Scientist: The target is a DUF4387 domain-containing protein from Alphaproteobacteria: MKTVKDVCRHVRSKNAGPYWVTFDLFFDGPENFAKYSQSPALGADLMHRLFGASPDQVKRFAVPSLNVVKISYARTSPQGGEIERDMHCGQQFARLLDVQLD

The starting design is an 81-residue minibinder: SPEMSEEMEKEMAEMAGTPAGYLMDFLDEWFYVYEPGRPESVKNPADLPPEEQAARAREIAIFEGLPPAHKAEAEAFLAAQ

Predicted starting complex, target first:
């Protein structure tokens, strides 16, 4: 059994403009990327379950040259209002660390 | 942890100016301008607030300034989406 924390050298989260949150999963080495980057656990259902995202407003990009998967979800309200701050969003990655990939 | 944060910052800095680093930044900014996750009324670039229009112009300029090999890689990546 492998989790995101087990197979990634870095995981971060950040705002992507006022309407999106993005996660970058830096897989530890090309073998971990090849084996786990396409896990069905890393998708729209995860973003919906953890953050309330609409499944059709989740984007996923694989960047093989860096062994990175980028997953983004659209907020239901823009960042910068009274709902959320950048620093709070920068800590959302912690909720991914225990996600089981196999 | 402090080591993970420092190592991530170092990796981000080493990626800067490479095709993969540009692509990572462009994907973040592209969602900001083109796919905001908002009602359909905010789809025309001219209808964006001025600050967002300026951000879009900077992203386009960055993408258009890539060397041909970097642009080809970014275009192939975007086409697979």
């Amino acid at each position: 059994m492998k989790t995101v924390k087990d197979v990634c050298r870095h995981v971060r989260s950040k705002n992507a403009g006022p309407y999106w949150v993005t996660f970058d999963l830096f897989f530890d080495g090309p073998e971990n990327f090849a084996k786990y980057s396409q896990s069905p656990a890393l998708g729209a259902d995860l973003m919906h379950r953890l953050f309330g995202a609409s499944p059709d407003q989740v984007k996923r990009f694989a960047v093989p040259s860096l062994n990175v998967v980028k997953i983004s979800y659209a907020r239901t309200s823009p960042q910068g209002g009274e709902i959320e701050r950048d620093m709070h969003c920068g800590q959302q990655f912690a909720r991914l660390l225990d996600v089981q990939l196999d | 942890s402090p080591e993970m944060s420092e190592e991530m910052e170092k990796e981000m800095a080493e990626m800067a100016g490479t095709p993969a680093g540009y692509l990572m930044d462009f994907l973040d900014e592209w969602f900001y301008v083109y796919e905001p996750g908002r009602p359909e009324s905010v789809k025309n670039p001219a209808d964006l607030p001025p600050e967002e229009q300026a951000a879009r112009a900077r992203e386009i300029a960055i993408f258009e300034g890539l060397p041909p090999a970097h642009k080809a890689e970014a275009e192939a990546f975007l086409a697979a989406q």

How does it sit?

Colleague: It lies across the target's strands. From binder helix 1, M8, E11 and M12 meet target R9, H10, R12 and F26. In helix 2, A20 and M24 cover target L66, D28 forms salt bridges with target K14 and K70, and F31 rests against target W20. The following loop reaches target Y19, and F77 in helix 4 meets target F61. These structures and every verdict on binding are computed predictions, not measurements. Each step is compared with the reference, the best design so far.

Scientist: Binder L27, in helix 2, touches target F61 and K70. Does L27F make this a better binder?

Colleague: No, it's predicted to be no different, so the reference stays. The ring keeps both contacts and adds target V63, suggesting room for a larger hydrophobic side chain but little reward for bulk alone.

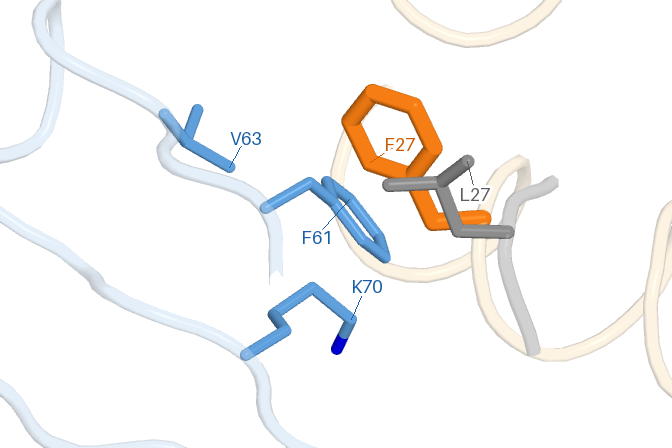
L27F beside target F61, V63 and K70, with the old side chain gray, the new one orange and target residues blue. Throughout, dashed lines are the polar contacts of just the one model drawn; the text goes by what most predictions agree on, which may be fewer bonds.

Scientist: Binder P36, in the loop, rests against target Y19. How does P36M affect affinity?

Colleague: It has no discernible effect on predicted affinity, and proline stays. Methionine finds no lasting partner, so that contact may contribute little in this design.

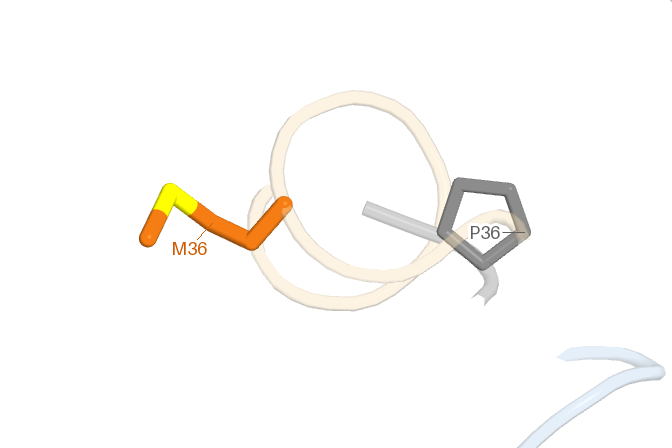
P36M, with the old binder laid onto the new pose and no target residue near enough to draw.

Scientist: Binder E11 forms a salt bridge with target R9 and a hydrogen bond with H10, while binder A20 touches target L66. Tell me if E11D+A20S compromises binding.

Colleague: Yes, predicted binding is compromised, and the pair is dropped. No reliable placement emerges. Aspartate may reach too little, or serine may be too polar beside leucine, but their effects can't be separated.

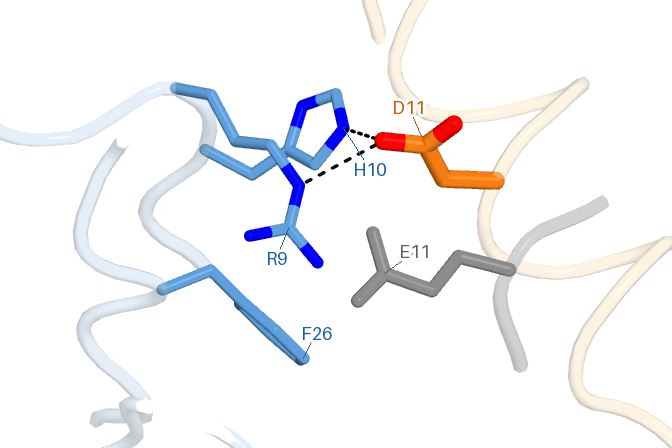
E11D with target R9, H10 and F26.

Scientist: Binder E7, in helix 1, grazes target H10, and binder F31 lies against target W20, K59 and S72. In which direction does E7D+F31E push binding?

Colleague: Sharply downward, in the prediction, so neither is kept. The binder's position becomes uncertain. A charge replacing the ring beside target W20 is a plausible cause, though E7D could contribute.

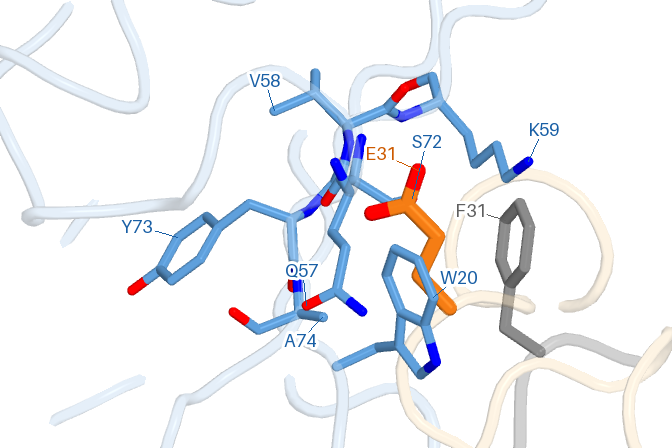
F31E laid onto the earlier design's pose, with target residues including W20, K59 and S72.

Scientist: Binder E11 pairs with target R9 and H10, and binder M24 covers target L66. If E11L+M24V were built, would it beat the reference?

Colleague: Probably not; it's expected to fall far short, and is set aside. There is no dependable pose to inspect. Leucine cannot form the salt bridge, and valine is shorter and less suited to a helix than methionine; either could matter.

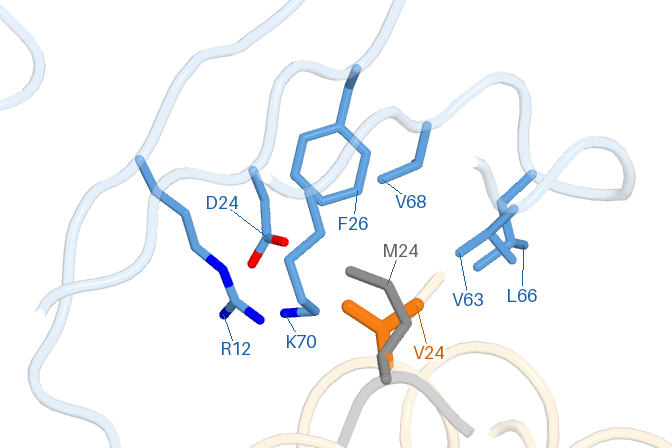
M24V with target residues including D24, L66 and V68.

Scientist: Binder M8 lies along target H10 and R12, and binder F77 meets target F61. Is M8N+F77I a gain-of-affinity change?

Colleague: No, it reduces predicted affinity, and the starting design remains the reference. The arrangement is unresolved. Both side chains shrink and one turns polar, which might loosen either patch.

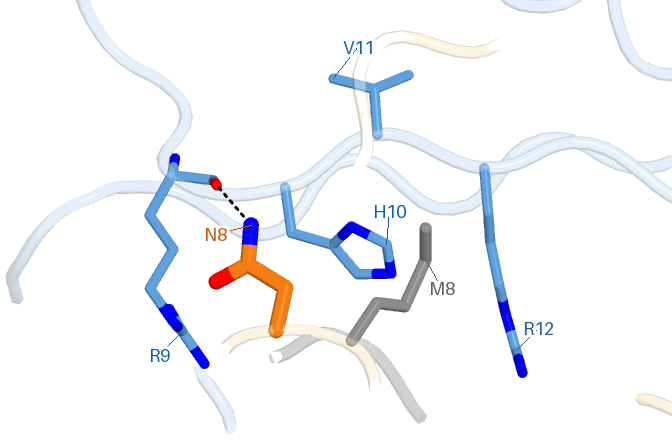
M8N with target R9, H10, V11 and R12.

Scientist: Binder E35, in the loop, touches target W20. Does E35P make this a better binder?

Colleague: Yes, it's predicted to, and it becomes the reference. Proline settles against target Y19. Binder W30 and Q81 gain contacts with target K59, and binder E11 nestles against target H10. Proline restricts the backbone, so it may hold the loop in a shape that suits this surface.

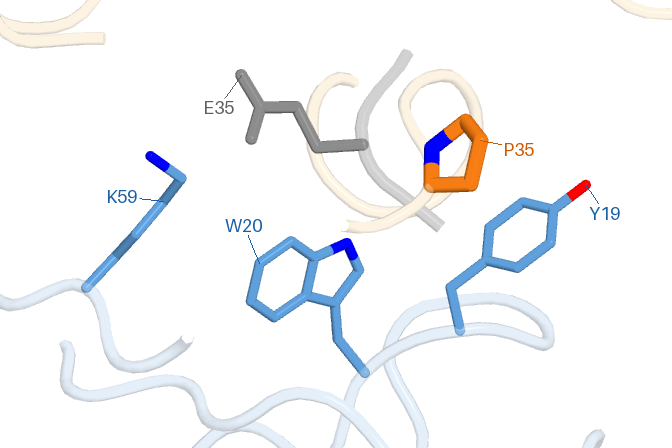
E35P with target Y19, W20 and K59.

Scientist: Binder F77 sits against target F61. What does F77L do to affinity?

Colleague: Predicted affinity decreases, so phenylalanine stays. Leucine touches target F61 and V63, but contacts shift elsewhere, with binder F31 losing target K70. An aliphatic side chain may be a poor substitute where two aromatic rings meet.

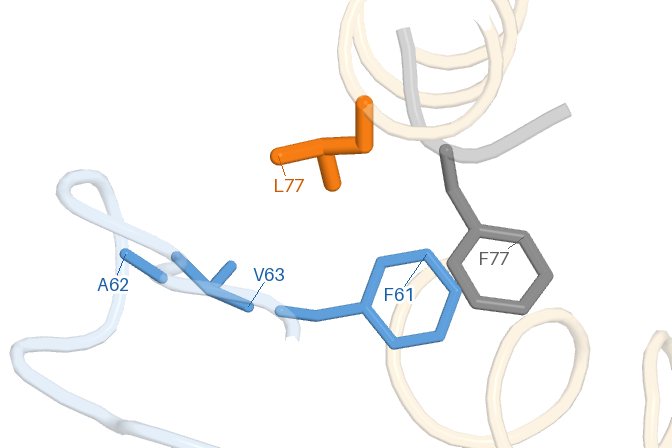
F77L with target F61, A62 and V63.

Scientist: Binder P36 now contacts target Y19, W20 and A74. Tell me if P36I compromises binding.

Colleague: Yes, modelled binding suffers badly, and P36 stays. The variant has no trustworthy placement. Methionine is tolerated here in the starting design, so either proline matters more beside P35, or isoleucine's branching near the backbone fits the loop poorly.

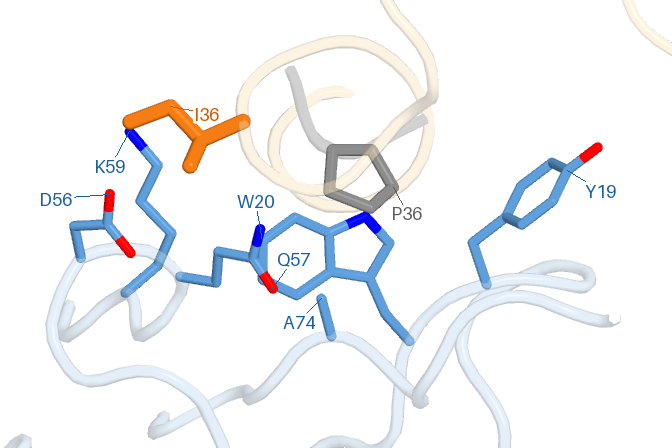
P36I with target residues including Y19, W20 and A74.

Scientist: Binder L23, in helix 2, leans on target L66. Which way does L23R push binding?

Colleague: Steeply downward, by prediction, so leucine stays. No clear bound arrangement emerges. Arginine probably brings too much length and charge to a hydrophobic contact.

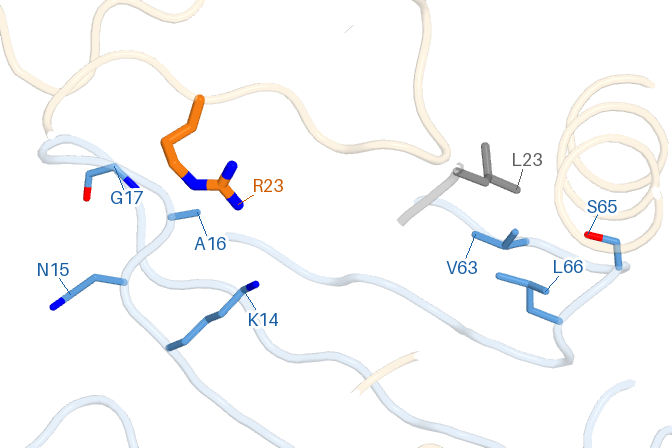
L23R laid onto the earlier design's pose, with target residues including K14, V63 and L66.

Scientist: Q81, the binder's terminal residue, touches target K59 and hydrogen-bonds to it. If Q81D were built, would it beat the reference?

Colleague: Probably not; it's expected to fall far short and isn't kept. Aspartate near lysine sounds attractive, yet the pose becomes uncertain. Shorter reach might matter, but the contacts don't explain so large a loss.

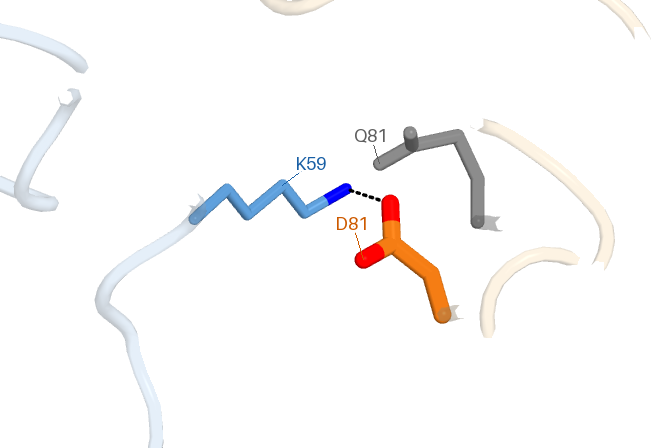
Q81D with target K59.

Scientist: Binder E52, in helix 3, only brushes target Y19. Is E52Q a gain-of-affinity substitution?

Colleague: Yes, predicted affinity improves, and E52Q joins E35P in the reference. Glutamine makes fuller contact with target Y19, while binder Y32 trades target P18 for A16. A neutral amide may lie against the aromatic ring more comfortably than a carboxylate.

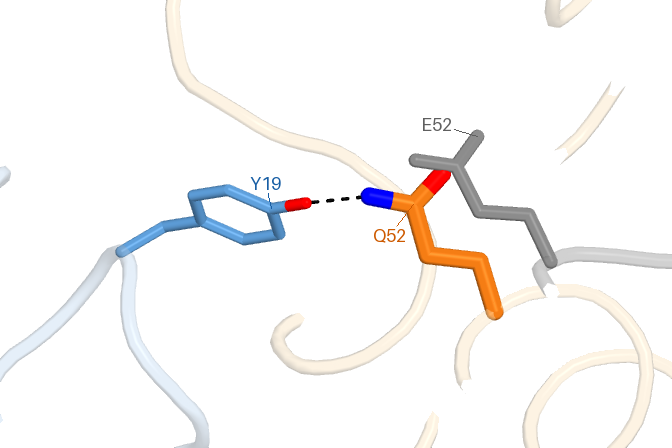
E52Q with target Y19.

Scientist: Binder E3, in helix 1, has a glancing contact with target F93. Does E3T make a better binder?

Colleague: No, the prediction is about the same, and the reference holds. Threonine has no persistent target contact, which suggests a peripheral position.

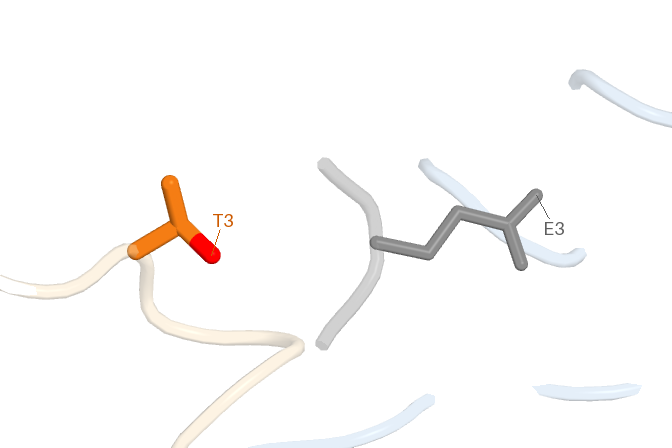
E3T, with the old binder laid onto the new pose and no target residue near enough to draw.

Scientist: Binder F31 now touches target W20, K59, K70 and S72. Evaluate the effect of F31V on affinity.

Colleague: Computed affinity decreases greatly, so it's discarded. Valine merely skims target S72. Binder Q52 also loses target Y19, and binder Q81 its hydrogen bond to target K59. Valine is probably too short to fill this central site.

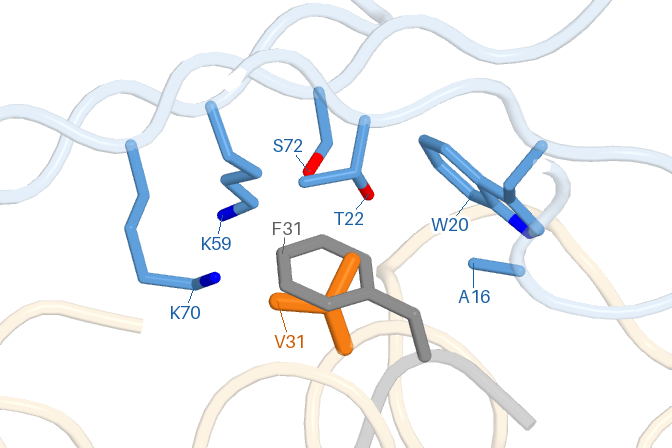
F31V with target residues including W20, K59, K70 and S72.

Scientist: Binder E11 still has its salt bridge to target R9 and hydrogen bond to H10. Tell me if E11H compromises binding.

Colleague: No, predicted binding is intact, though no better, so E11 stays. Histidine lies against target H10 and F26, and binder M12 and M15 pick up target R12 and F26, respectively. That packing may offset the lost bonds. The salt bridge looks replaceable, which cautions against blaming the earlier double mutations on position 11 alone.

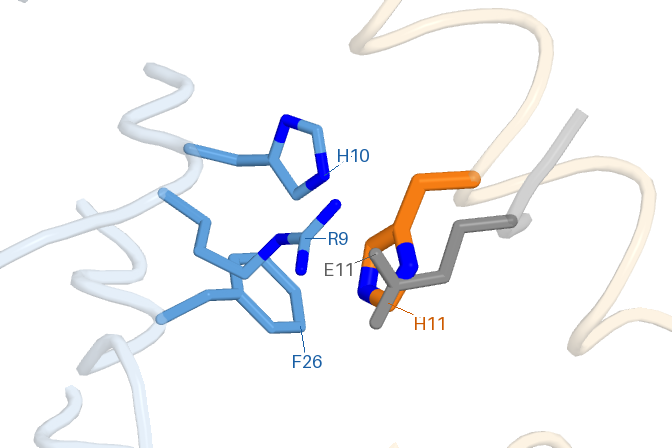
E11H with target R9, H10 and F26.

Scientist: Binder F77 still meets target F61. With E52Q present, in which direction does F77L push binding?

Colleague: Downward again in the prediction, so F77 stays. Leucine touches target F61 and V63 as before, while binder Q52 loses target Y19 and binder Q81 its hydrogen bond to target K59. A loss in both backgrounds supports a preference for the aromatic ring.

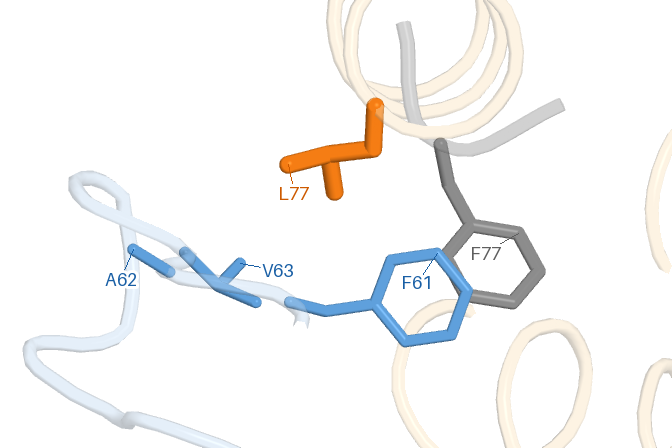
F77L with target F61, A62 and V63.

Scientist: Binder E73, in helix 4, rests against target S65 and hydrogen-bonds to its side chain and backbone. If E73Y were built, would it beat the reference?

Colleague: Probably not; it's predicted to fall far short, and glutamate stays. Tyrosine still bonds to the serine side chain but loses the backbone bond and the close packing. A carboxylate can probably grip both groups in a way the bulky phenol cannot.

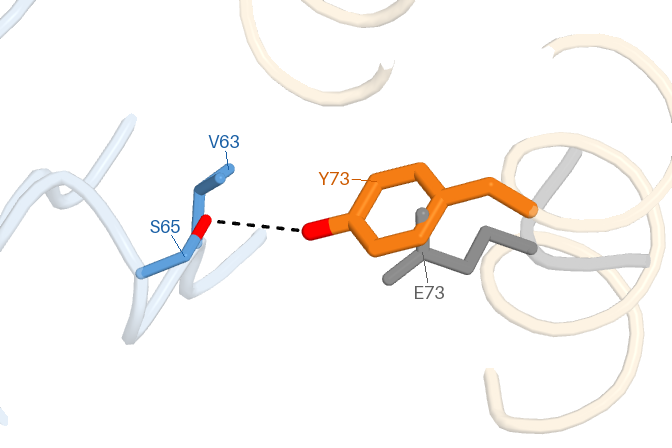
E73Y with target V63 and S65, the old binder laid onto the new pose.

Scientist: Binder L27 touches target K70, and binder F31 touches target W20, K59, K70 and S72. Is L27M+F31L a gain-of-affinity change?

Colleague: Yes, predicted affinity improves, and both enter the reference. M27 spans target F61, V63 and K70. L31 contacts target A16, W20 and S72, with a backbone hydrogen bond to W20. Flexible methionine may follow the surface well, and leucine may supply reach that valine lacks, but neither mutation can take the credit alone.

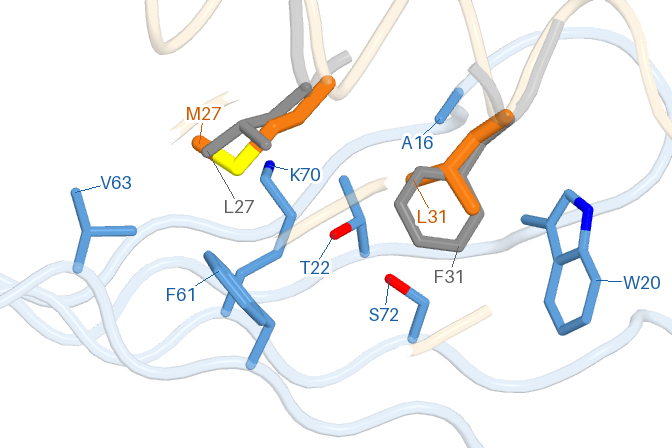
L27M+F31L with target A16, W20, T22, F61, V63, K70 and S72.

Scientist: Which design is best overall?

Colleague: The one carrying E35P+E52Q+L27M+F31L. It's predicted to bind far better than the start, with a confidently modelled interface. Its sequence is: SPEMSEEMEKEMAEMAGTPAGYLMDFMDEWLYVYPPGRPESVKNPADLPPEQQAARAREIAIFEGLPPAHKAEAEAFLAAQ

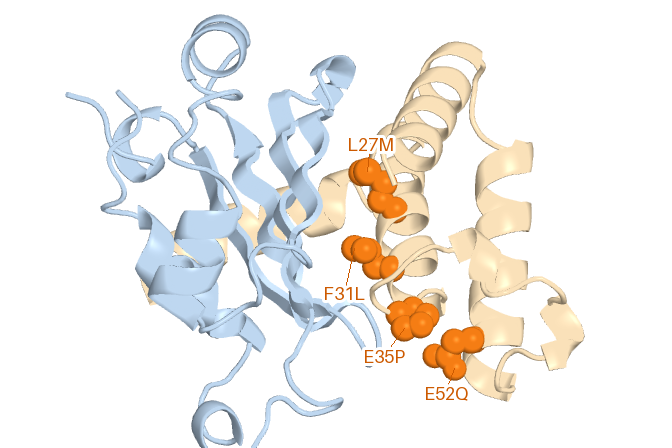
The final complex, with the target pale blue, the binder pale orange and side chains that differ from the start as orange spheres.

Scientist: What does this target want from a binder?

Colleague: The predictions favor a hydrophobic face on helix 2, with A20, L23 and M24 near target L66, M27 across target F61 and V63, and a side chain at 31 long enough to reach target W20. Binder D28 pairs with target K14 and K70, though no step tests it. Around target Y19, they favor prolines at binder 35 and 36 and neutral glutamine at 52.

They also favor an aromatic ring at binder 77 for target F61, glutamate at 73 for target S65, and glutamine over aspartate at 81. Helix 1 lays methionines over target R12 and F26, and its position 11 accepts glutamate or histidine. The changes to avoid are added charge on the hydrophobic face, valine at binder 31, isoleucine at 36 beside P35, tyrosine at 73, and losing the ring at 77.